Engineer: The target is a DUF6966 domain-containing protein from the Mycobacterium avium complex, possibly just one domain of it. Its site is a largely helical surface bearing arginines, tryptophans and a few acidic residues, bordered by a glycine-rich loop.

The target sequence is: MKDDAQMCTAESGNGNANTDNDLEVPADLLGVLDELIDKLPTFDTGTGCQRWVTWLARSRQRIARGDPHGIDELLSAYGGMGSFNDLELNDDLDRLRSRARQIARRTKRELDARDHE

The starting design, a 68-residue minibinder, is: VDELVRFLLSAVKKGYKDVVEDGKFIYEILQEYLDYLKKEGVSENNAEYKTLERYKKIVKSIIEKYSQ

Backbone model:
């Protein structure tokens, strides 16, 4: 029996826990963020890129410890003008950026759905 | 950058303890983008420039309010 902890409980009636609950850490998101944090500095040495590397690393740390605020923090980087999404990247980095956004948006929707219970 | 400001405002409403630290990071982002626009020759009367200046003031006021 491997990691059965994630199968134990669907809903436990933790009424006050949804806003303060640790999120189940999406391992694929952490992996994508690790690749971005590792590769971005070698692709672009500019101060704008370094700022986003710092923001991504901080978001990753919070997500890794199960803090749902880290998801909001990560998604805030995907705004309009002047955002992380505005940075011009090569194809590989663009795919990683897009995948991180997709996973984070899905995770956010799951968190919001729990809040409506 | 407007998503960052909204994120900060939402964090303030929710009472997150990290709002000062988050605010400082966002302030630096806004300043660097304003510096970029200046380097590119964008006028201070430009709507984008004015918006960033307004955001900077909002973020600075949050930093000062919650640092006390």
């Amino acid at each position: 029996m491997k990691d059965d902890a994630q199968m134990c409980t669907a809903e436990s009636g933790n009424g006050n826990a949804n806003t303060d609950n640790d999120l189940e850490v999406p391992a694929d998101l952490l992996g994508v963020l690790d690749e971005l944090i590792d590769k971005l500095p070698t692709f672009d040495t500019g101060t704008g890129c370094q700022r986003w590397v710092t923001w991504l690393a901080r978001s990753r740390q919070r997500i890794a410890r199960g803090d749902p605020h880290g998801i909001d923090e990560l998604l805030s980087a995907y705004g309009g003008m002047g955002s992380f999404n505005d940075l011009e990247l090569n194809d590989d980095l663009d795919r990683l950026r897009s995948r991180a956004r997709q996973i984070a948006r899905r995770t956010k929707r799951e968190l919001d759905a729990r809040d409506h219970e | 950058v407007d998503e960052l400001v909204r994120f900060l405002l939402s964090a303030v409403k929710k009472g997150y303890k990290d709002v000062v630290e988050d605010g400082k990071f966002i302030y630096e982002i806004l300043q660097e983008y304003l510096d970029y626009l200046k380097k590119e020759g964008v006028s201070e009367n430009n709507a984008e420039y004015k918006t960033l200046e307004r955001y900077k003031k909002i973020v600075k006021s949050i930093i000062e309010k919650y640092s006390q």

Analyst: All structures and outcomes here are model predictions, not experimental results. Mutations are always in the binder, and each variant is compared with its parent, the best design so far.

Engineer: What happens with F7K in helix 1 and F25W in helix 2?

Analyst: The pair is expected to reduce affinity. One aromatic ring becomes a charged chain and another grows larger, but neither the start nor this variant has a dependable pose, so contacts offer no explanation. The start remains the parent.

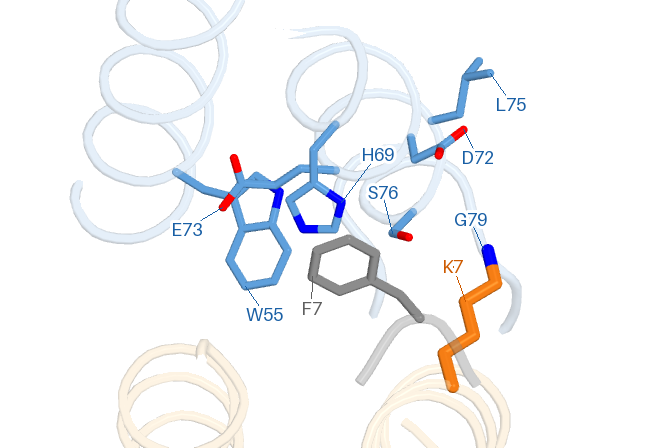
F7K near target W55, H69, E73 and S76, with the old side chain gray, the new one orange and target residues blue. The close-ups each come from a single predicted structure, whose polar contacts are dashed; the text follows the consensus of the predictions, so the two can differ.

Engineer: And E48Y, in helix 3?

Analyst: Predicted affinity is essentially unchanged. Trading this acid for an aromatic ring leaves the binder's placement uncertain, and the mutation is not kept.

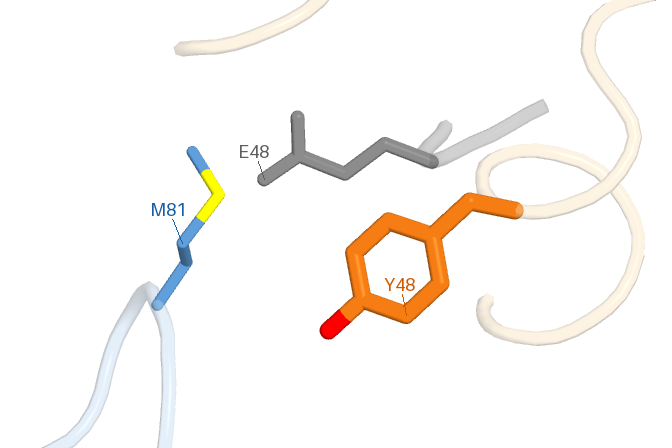
E48Y with target M81.

Engineer: What about E3P in helix 1 with Y16R in the following loop?

Analyst: This variant is a better predicted binder and becomes the parent. A defined pose emerges, with P3 resting on target S76. Binder R16 lies against target H69 and forms a salt bridge with D67, despite the nearby positive charges of R62 and R65. That pairing may help locate the binder, and proline is often comfortable at the start of a helix, but the two contributions cannot be separated.

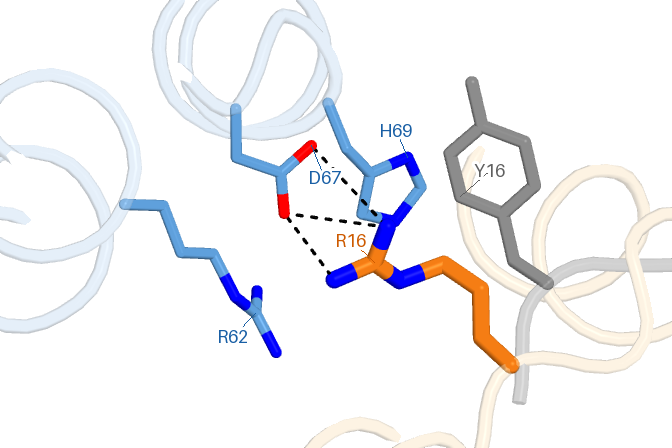
Y16R with target R62, D67 and H69.

Engineer: How does E21S in helix 2 fare?

Analyst: It leaves expected affinity about where it was. The glutamate lies against target R58 and makes a salt bridge with it, whereas serine offers a hydrogen bond. A charge here appears dispensable, though the parent keeps E21.

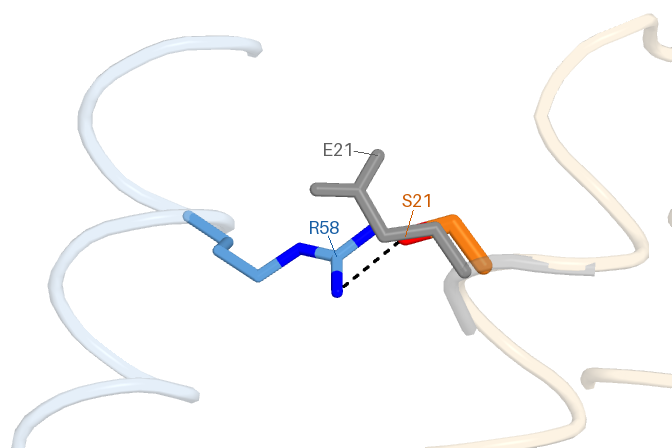
E21S with target R58.

Engineer: And A11I in helix 1?

Analyst: That gives a poorer predicted binder. Alanine only grazes target H69, while isoleucine presses against it, and binder R16 is no longer close to target R65. More contact and less repulsion sound helpful, but the branched side chain may crowd this spot and shift the neighboring loop. A11 stays.

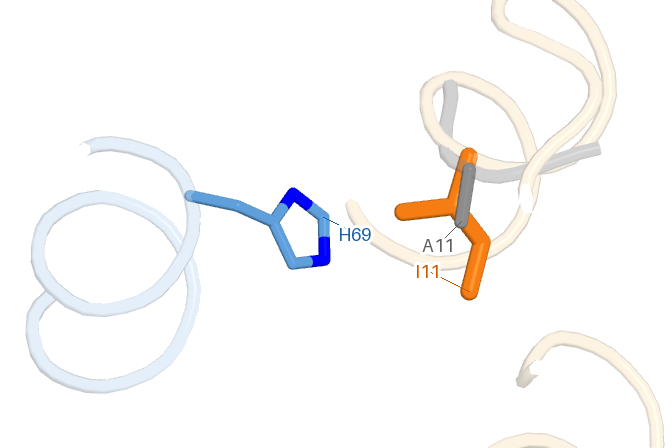
A11I with target H69.

Engineer: What does F25I do?

Analyst: It is expected to enhance affinity, and it carries forward. Both side chains sit against target T54, W55 and R58. With isoleucine, binder D22 also reaches W55, while E21 loses its packing against R58. The smaller hydrophobic group plausibly lets helix 2 settle more closely around the tryptophan.

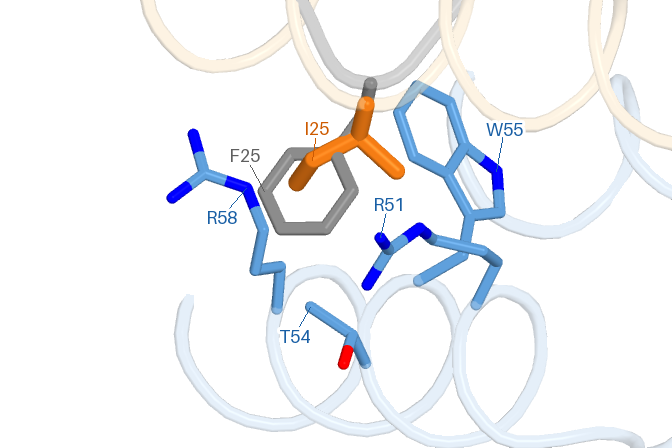
F25I with target R51, T54, W55 and R58.

Engineer: How about A11Y together with E32D in helix 2?

Analyst: The combination is expected to reduce affinity and is dropped. Tyrosine reaches target R62 and H69, well beyond alanine's light touch. D32 keeps the glutamate's salt bridge to target R51 and packs against it too. Elsewhere, binder F7 loses contact with target H69, K14 its bridge to D72, and I25 its contact with R58. Given A11I, I suspect bulk at position 11, though this pair cannot establish that.

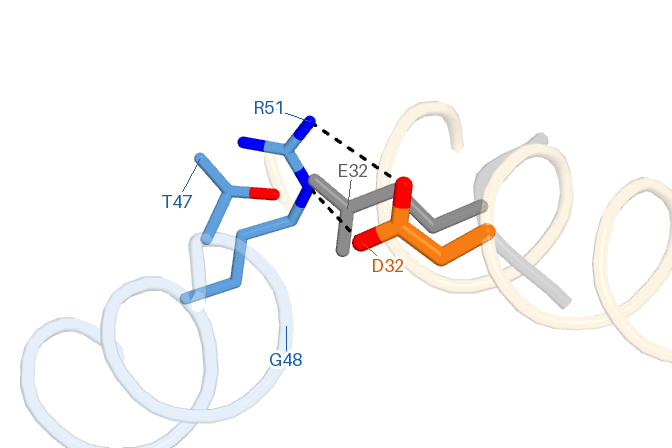
E32D with target T47, G48 and R51.

Engineer: What comes of D18E in the loop and Y33R in helix 2?

Analyst: They make a poorer predicted binder, so the parent stands. D18 forms a salt bridge with target R62; the longer glutamate packs against R62 and bridges R65 as well, but comes near the negative D67. Y33 covers target M81 and G82, whereas arginine only brushes them and S83. Binder V1 also loses its backbone hydrogen bonds to target G79 and M81. The ring may steady this end of the interface, but either mutation could be costly.

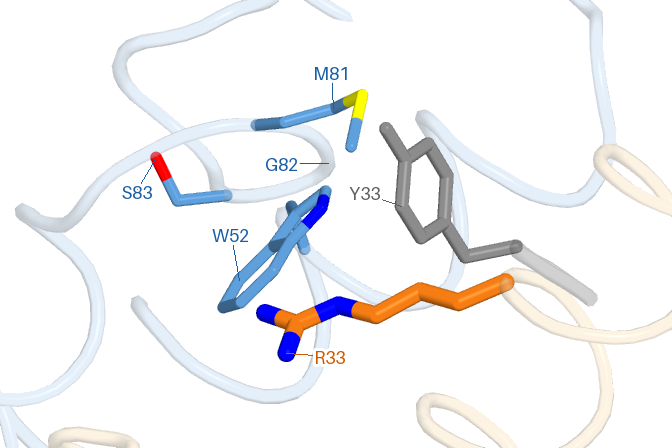
Y33R with target W52, M81, G82 and S83.

Engineer: And L4D in helix 1 with R16T?

Analyst: Expected affinity falls sharply, and the binder no longer has a reliable pose. In the parent, L4 nestles against target W52, W55 and S76, and R16 pairs with D67. Aspartate would put a charge, costly to strip of water, beside the tryptophans, while threonine cannot make a salt bridge. Either could account for the loss, and neither is kept.

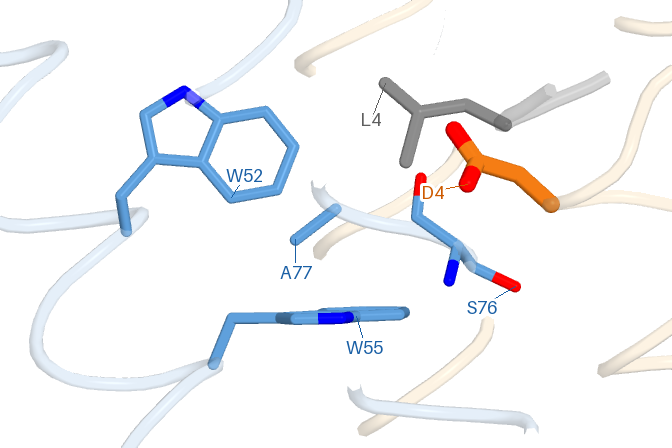
L4D with target W52, W55, S76 and A77.

Engineer: What about the helix 2 neighbors E28G and I29F?

Analyst: Together they are expected to enhance affinity, giving a new parent. Glycine gives up the glutamate's salt bridge and packing with target R51. Phenylalanine retains isoleucine's contacts with R51 and W52 and extends to W55. Binder I25 shifts from target T54 toward R51, while L4 loses W52 and V1 its hydrogen bond to G79. The ring may fill the space by the tryptophans well enough to outweigh these losses, although neither mutation appears alone.

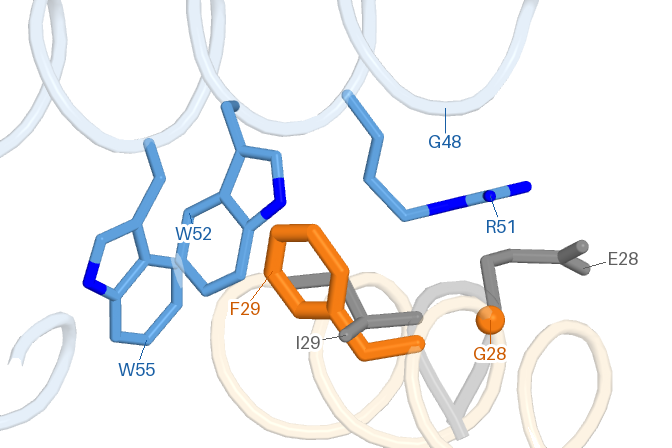
I29F and E28G with target G48, R51, W52 and W55.

Engineer: How does D18E do alongside L52Q in helix 3?

Analyst: That is a much poorer predicted binder, with no trustworthy pose, and it is set aside. The parent's D18 holds target R62 through a salt bridge and a hydrogen bond involving the backbone, and L52 touches target M81. Lengthening the acid may upset the loop, and polar glutamine may suit methionine less well than leucine does. Their shares are unknown.

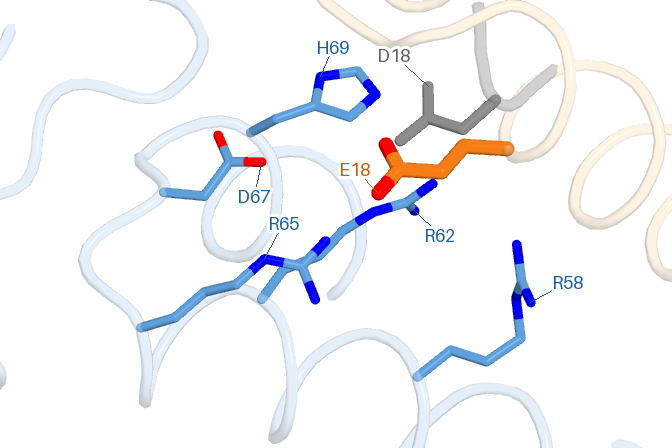
D18E laid onto the parent's pose, with target R58, R62, R65, D67 and H69.

Engineer: And R16Y with E32I?

Analyst: A large reduction in affinity is expected, so both are discarded. Tyrosine still lies on target H69 but cannot replace arginine's bridge to D67. Isoleucine merely skims target G48 and R51, where glutamate makes a backbone hydrogen bond and a salt bridge, respectively. Losing charge pairs at separate parts of the site is the likely cause.

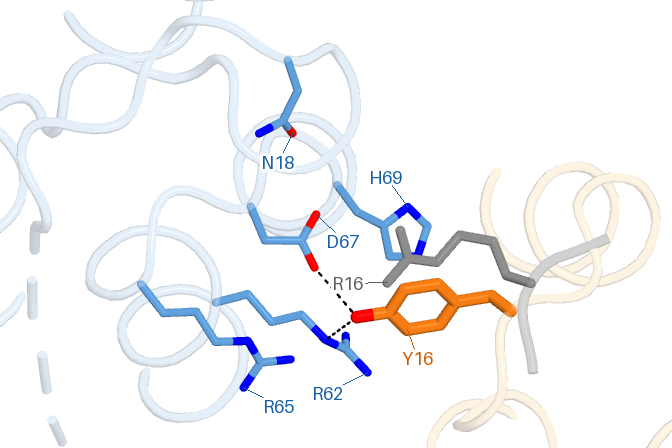
R16Y with target R62, R65, D67 and H69.

Engineer: What is the effect of L4Q and F7M?

Analyst: The variant is a poorer predicted binder, and the parent is retained. Glutamine keeps leucine's contacts with target W55 and S76 and adds W52, but brings a polar amide to those rings. F7 spans target W55, H69, D72, E73 and S76; methionine misses D72 and S76. Binder D2 and P3 gain contacts with the glycine-rich loop, while D22 loses target W55 and I25 loses R51. I infer a less snug hydrophobic center, without singling out either mutation.

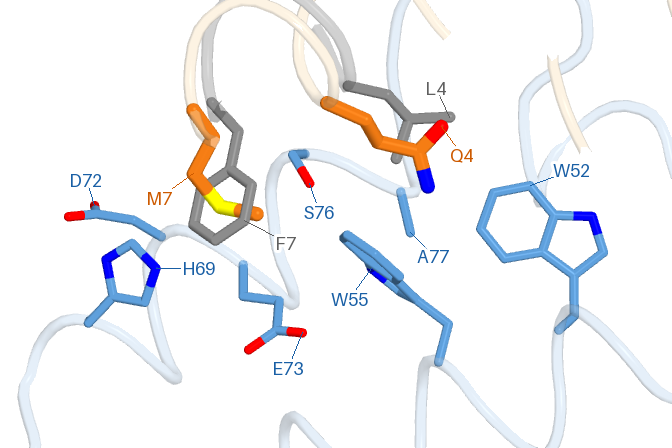
F7M and L4Q with target W52, W55, H69, D72, E73 and S76.

Engineer: What about S10D in helix 1 with E32D?

Analyst: This pair is expected to enhance affinity, and both mutations enter the parent. The contacts do not explain why. S10 has no consistent target partner, and D10 sits near the similarly charged target D72. D32 preserves the bridge to target R51 but loses the hydrogen bond to G48's backbone. The result does show that aspartate at 32 can be accommodated, which strengthens the suspicion against A11Y.

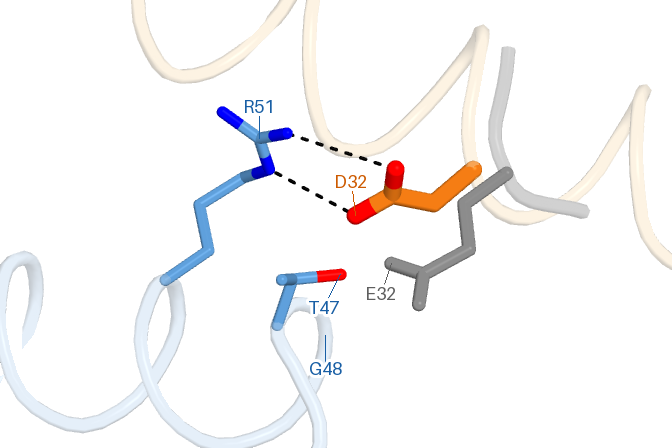
E32D with target T47, G48 and R51.

Engineer: And A11D with R16L?

Analyst: They yield a far poorer predicted binder whose placement is uncertain, and neither carries forward. A charge replaces the small methyl group beside target H69, and leucine removes the positive partner for target D67. Both are plausible liabilities, but there are no dependable new contacts to inspect.

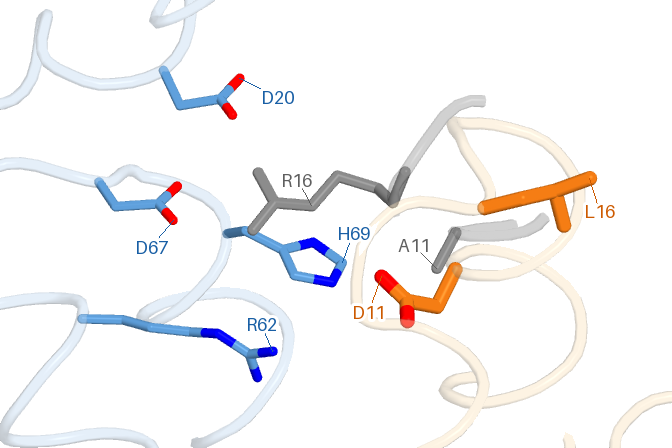
R16L and A11D laid onto the parent's pose, with target D20, R62, D67 and H69.

Engineer: How does A11S compare?

Analyst: No appreciable change in affinity is expected. Serine turns alanine's faint contact with target H69 into a hydrogen bond. Position 11 seems to tolerate a small, uncharged side chain without rewarding that extra bond. The parent keeps alanine.

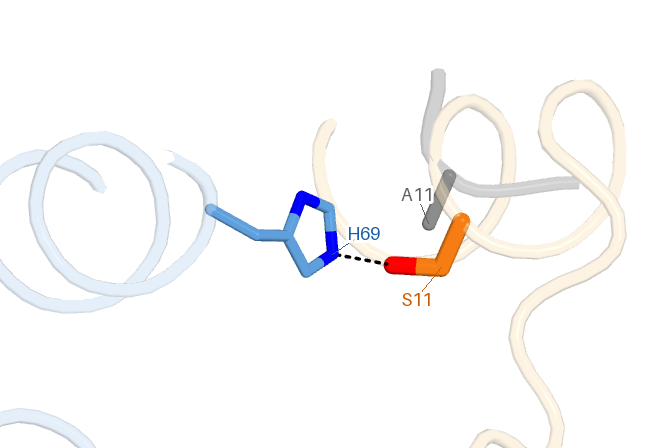
A11S with target H69.

Engineer: What happens when R16L is paired with I25M?

Analyst: Affinity is expected to drop steeply, so the parent stays. Leucine maintains contact with target H69 and escapes the repulsion from R62 and R65, but forfeits the bridge to D67. Methionine keeps isoleucine's contacts with target W55 and R58 and exchanges R51 for T54, while binder E21 gains a bridge to R58. Every variant that replaces R16 fares far worse, which points to the D67 pairing, though each carries another mutation.

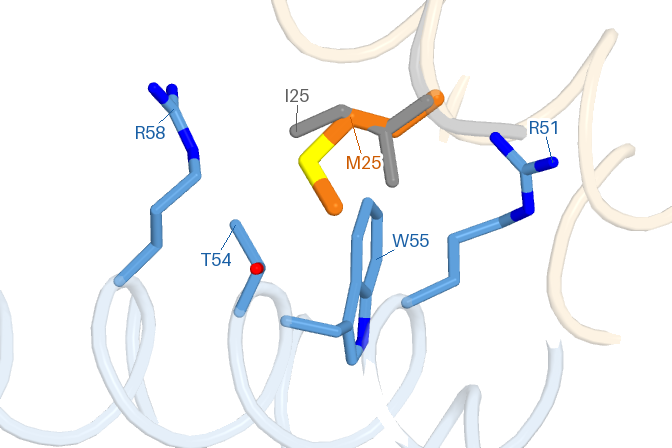
I25M with target R51, T54, W55 and R58.

Engineer: And D18E by itself?

Analyst: It is a poorer predicted binder and is not adopted. Glutamate keeps aspartate's bridge to target R62, packs against that residue and adds a bridge to R65; both acids lie near target D67. Binder E21 also gains a bridge to target R58. These contacts do not explain the decline, although the shorter side chain may suit the loop's geometry. D18E could therefore account for some of the losses seen with Y33R and L52Q.

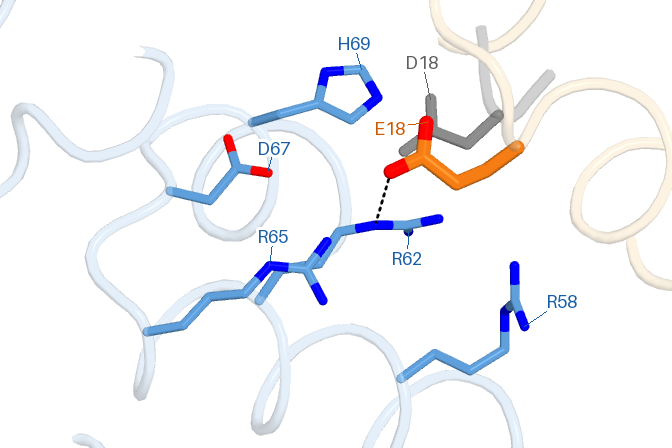
D18E with target R58, R62, R65, D67 and H69.

Engineer: Which design comes out best overall?

Analyst: The one carrying E3P, S10D, Y16R, F25I, E28G, I29F and E32D. It is a far better predicted binder than the start, and its interface is modelled with confidence.

Its sequence is: VDPLVRFLLDAVKKGRKDVVEDGKIIYGFLQDYLDYLKKEGVSENNAEYKTLERYKKIVKSIIEKYSQ

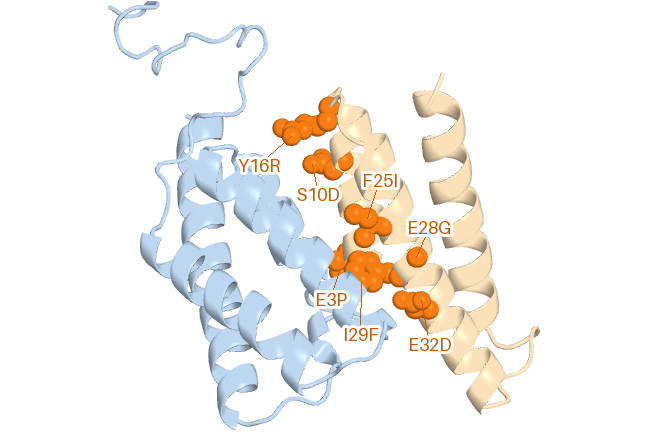
The final complex, with the target pale blue, the binder pale orange and side chains that differ from the start as orange spheres.

Engineer: So what does this target want from a binder?

Analyst: The predictions favor a hydrophobic center around target W55, supplied by binder L4, F7, I25, I26 and F29. Rings fit at 7 and 29, and isoleucine is preferred to phenylalanine at 25. At one edge, binder P3 meets target S76 and G79, while V1 and Y33 meet M81 and G82.

Around that center, they favor complementary charges: binder R16 for target D67, K14 for D72, D18 for R62, D22 for R58 and R62, and an acid at 32 for R51. Position 11, beside target H69, is best kept small and uncharged.

They disfavor bulk at 11 and lengthening D18. On the evidence of paired mutations, they also argue against polar groups at 4 and against replacing F7 or R16. Added salt bridges and hydrogen bonds do not by themselves ensure higher predicted affinity here, so a side chain's fit deserves as much attention as its partners.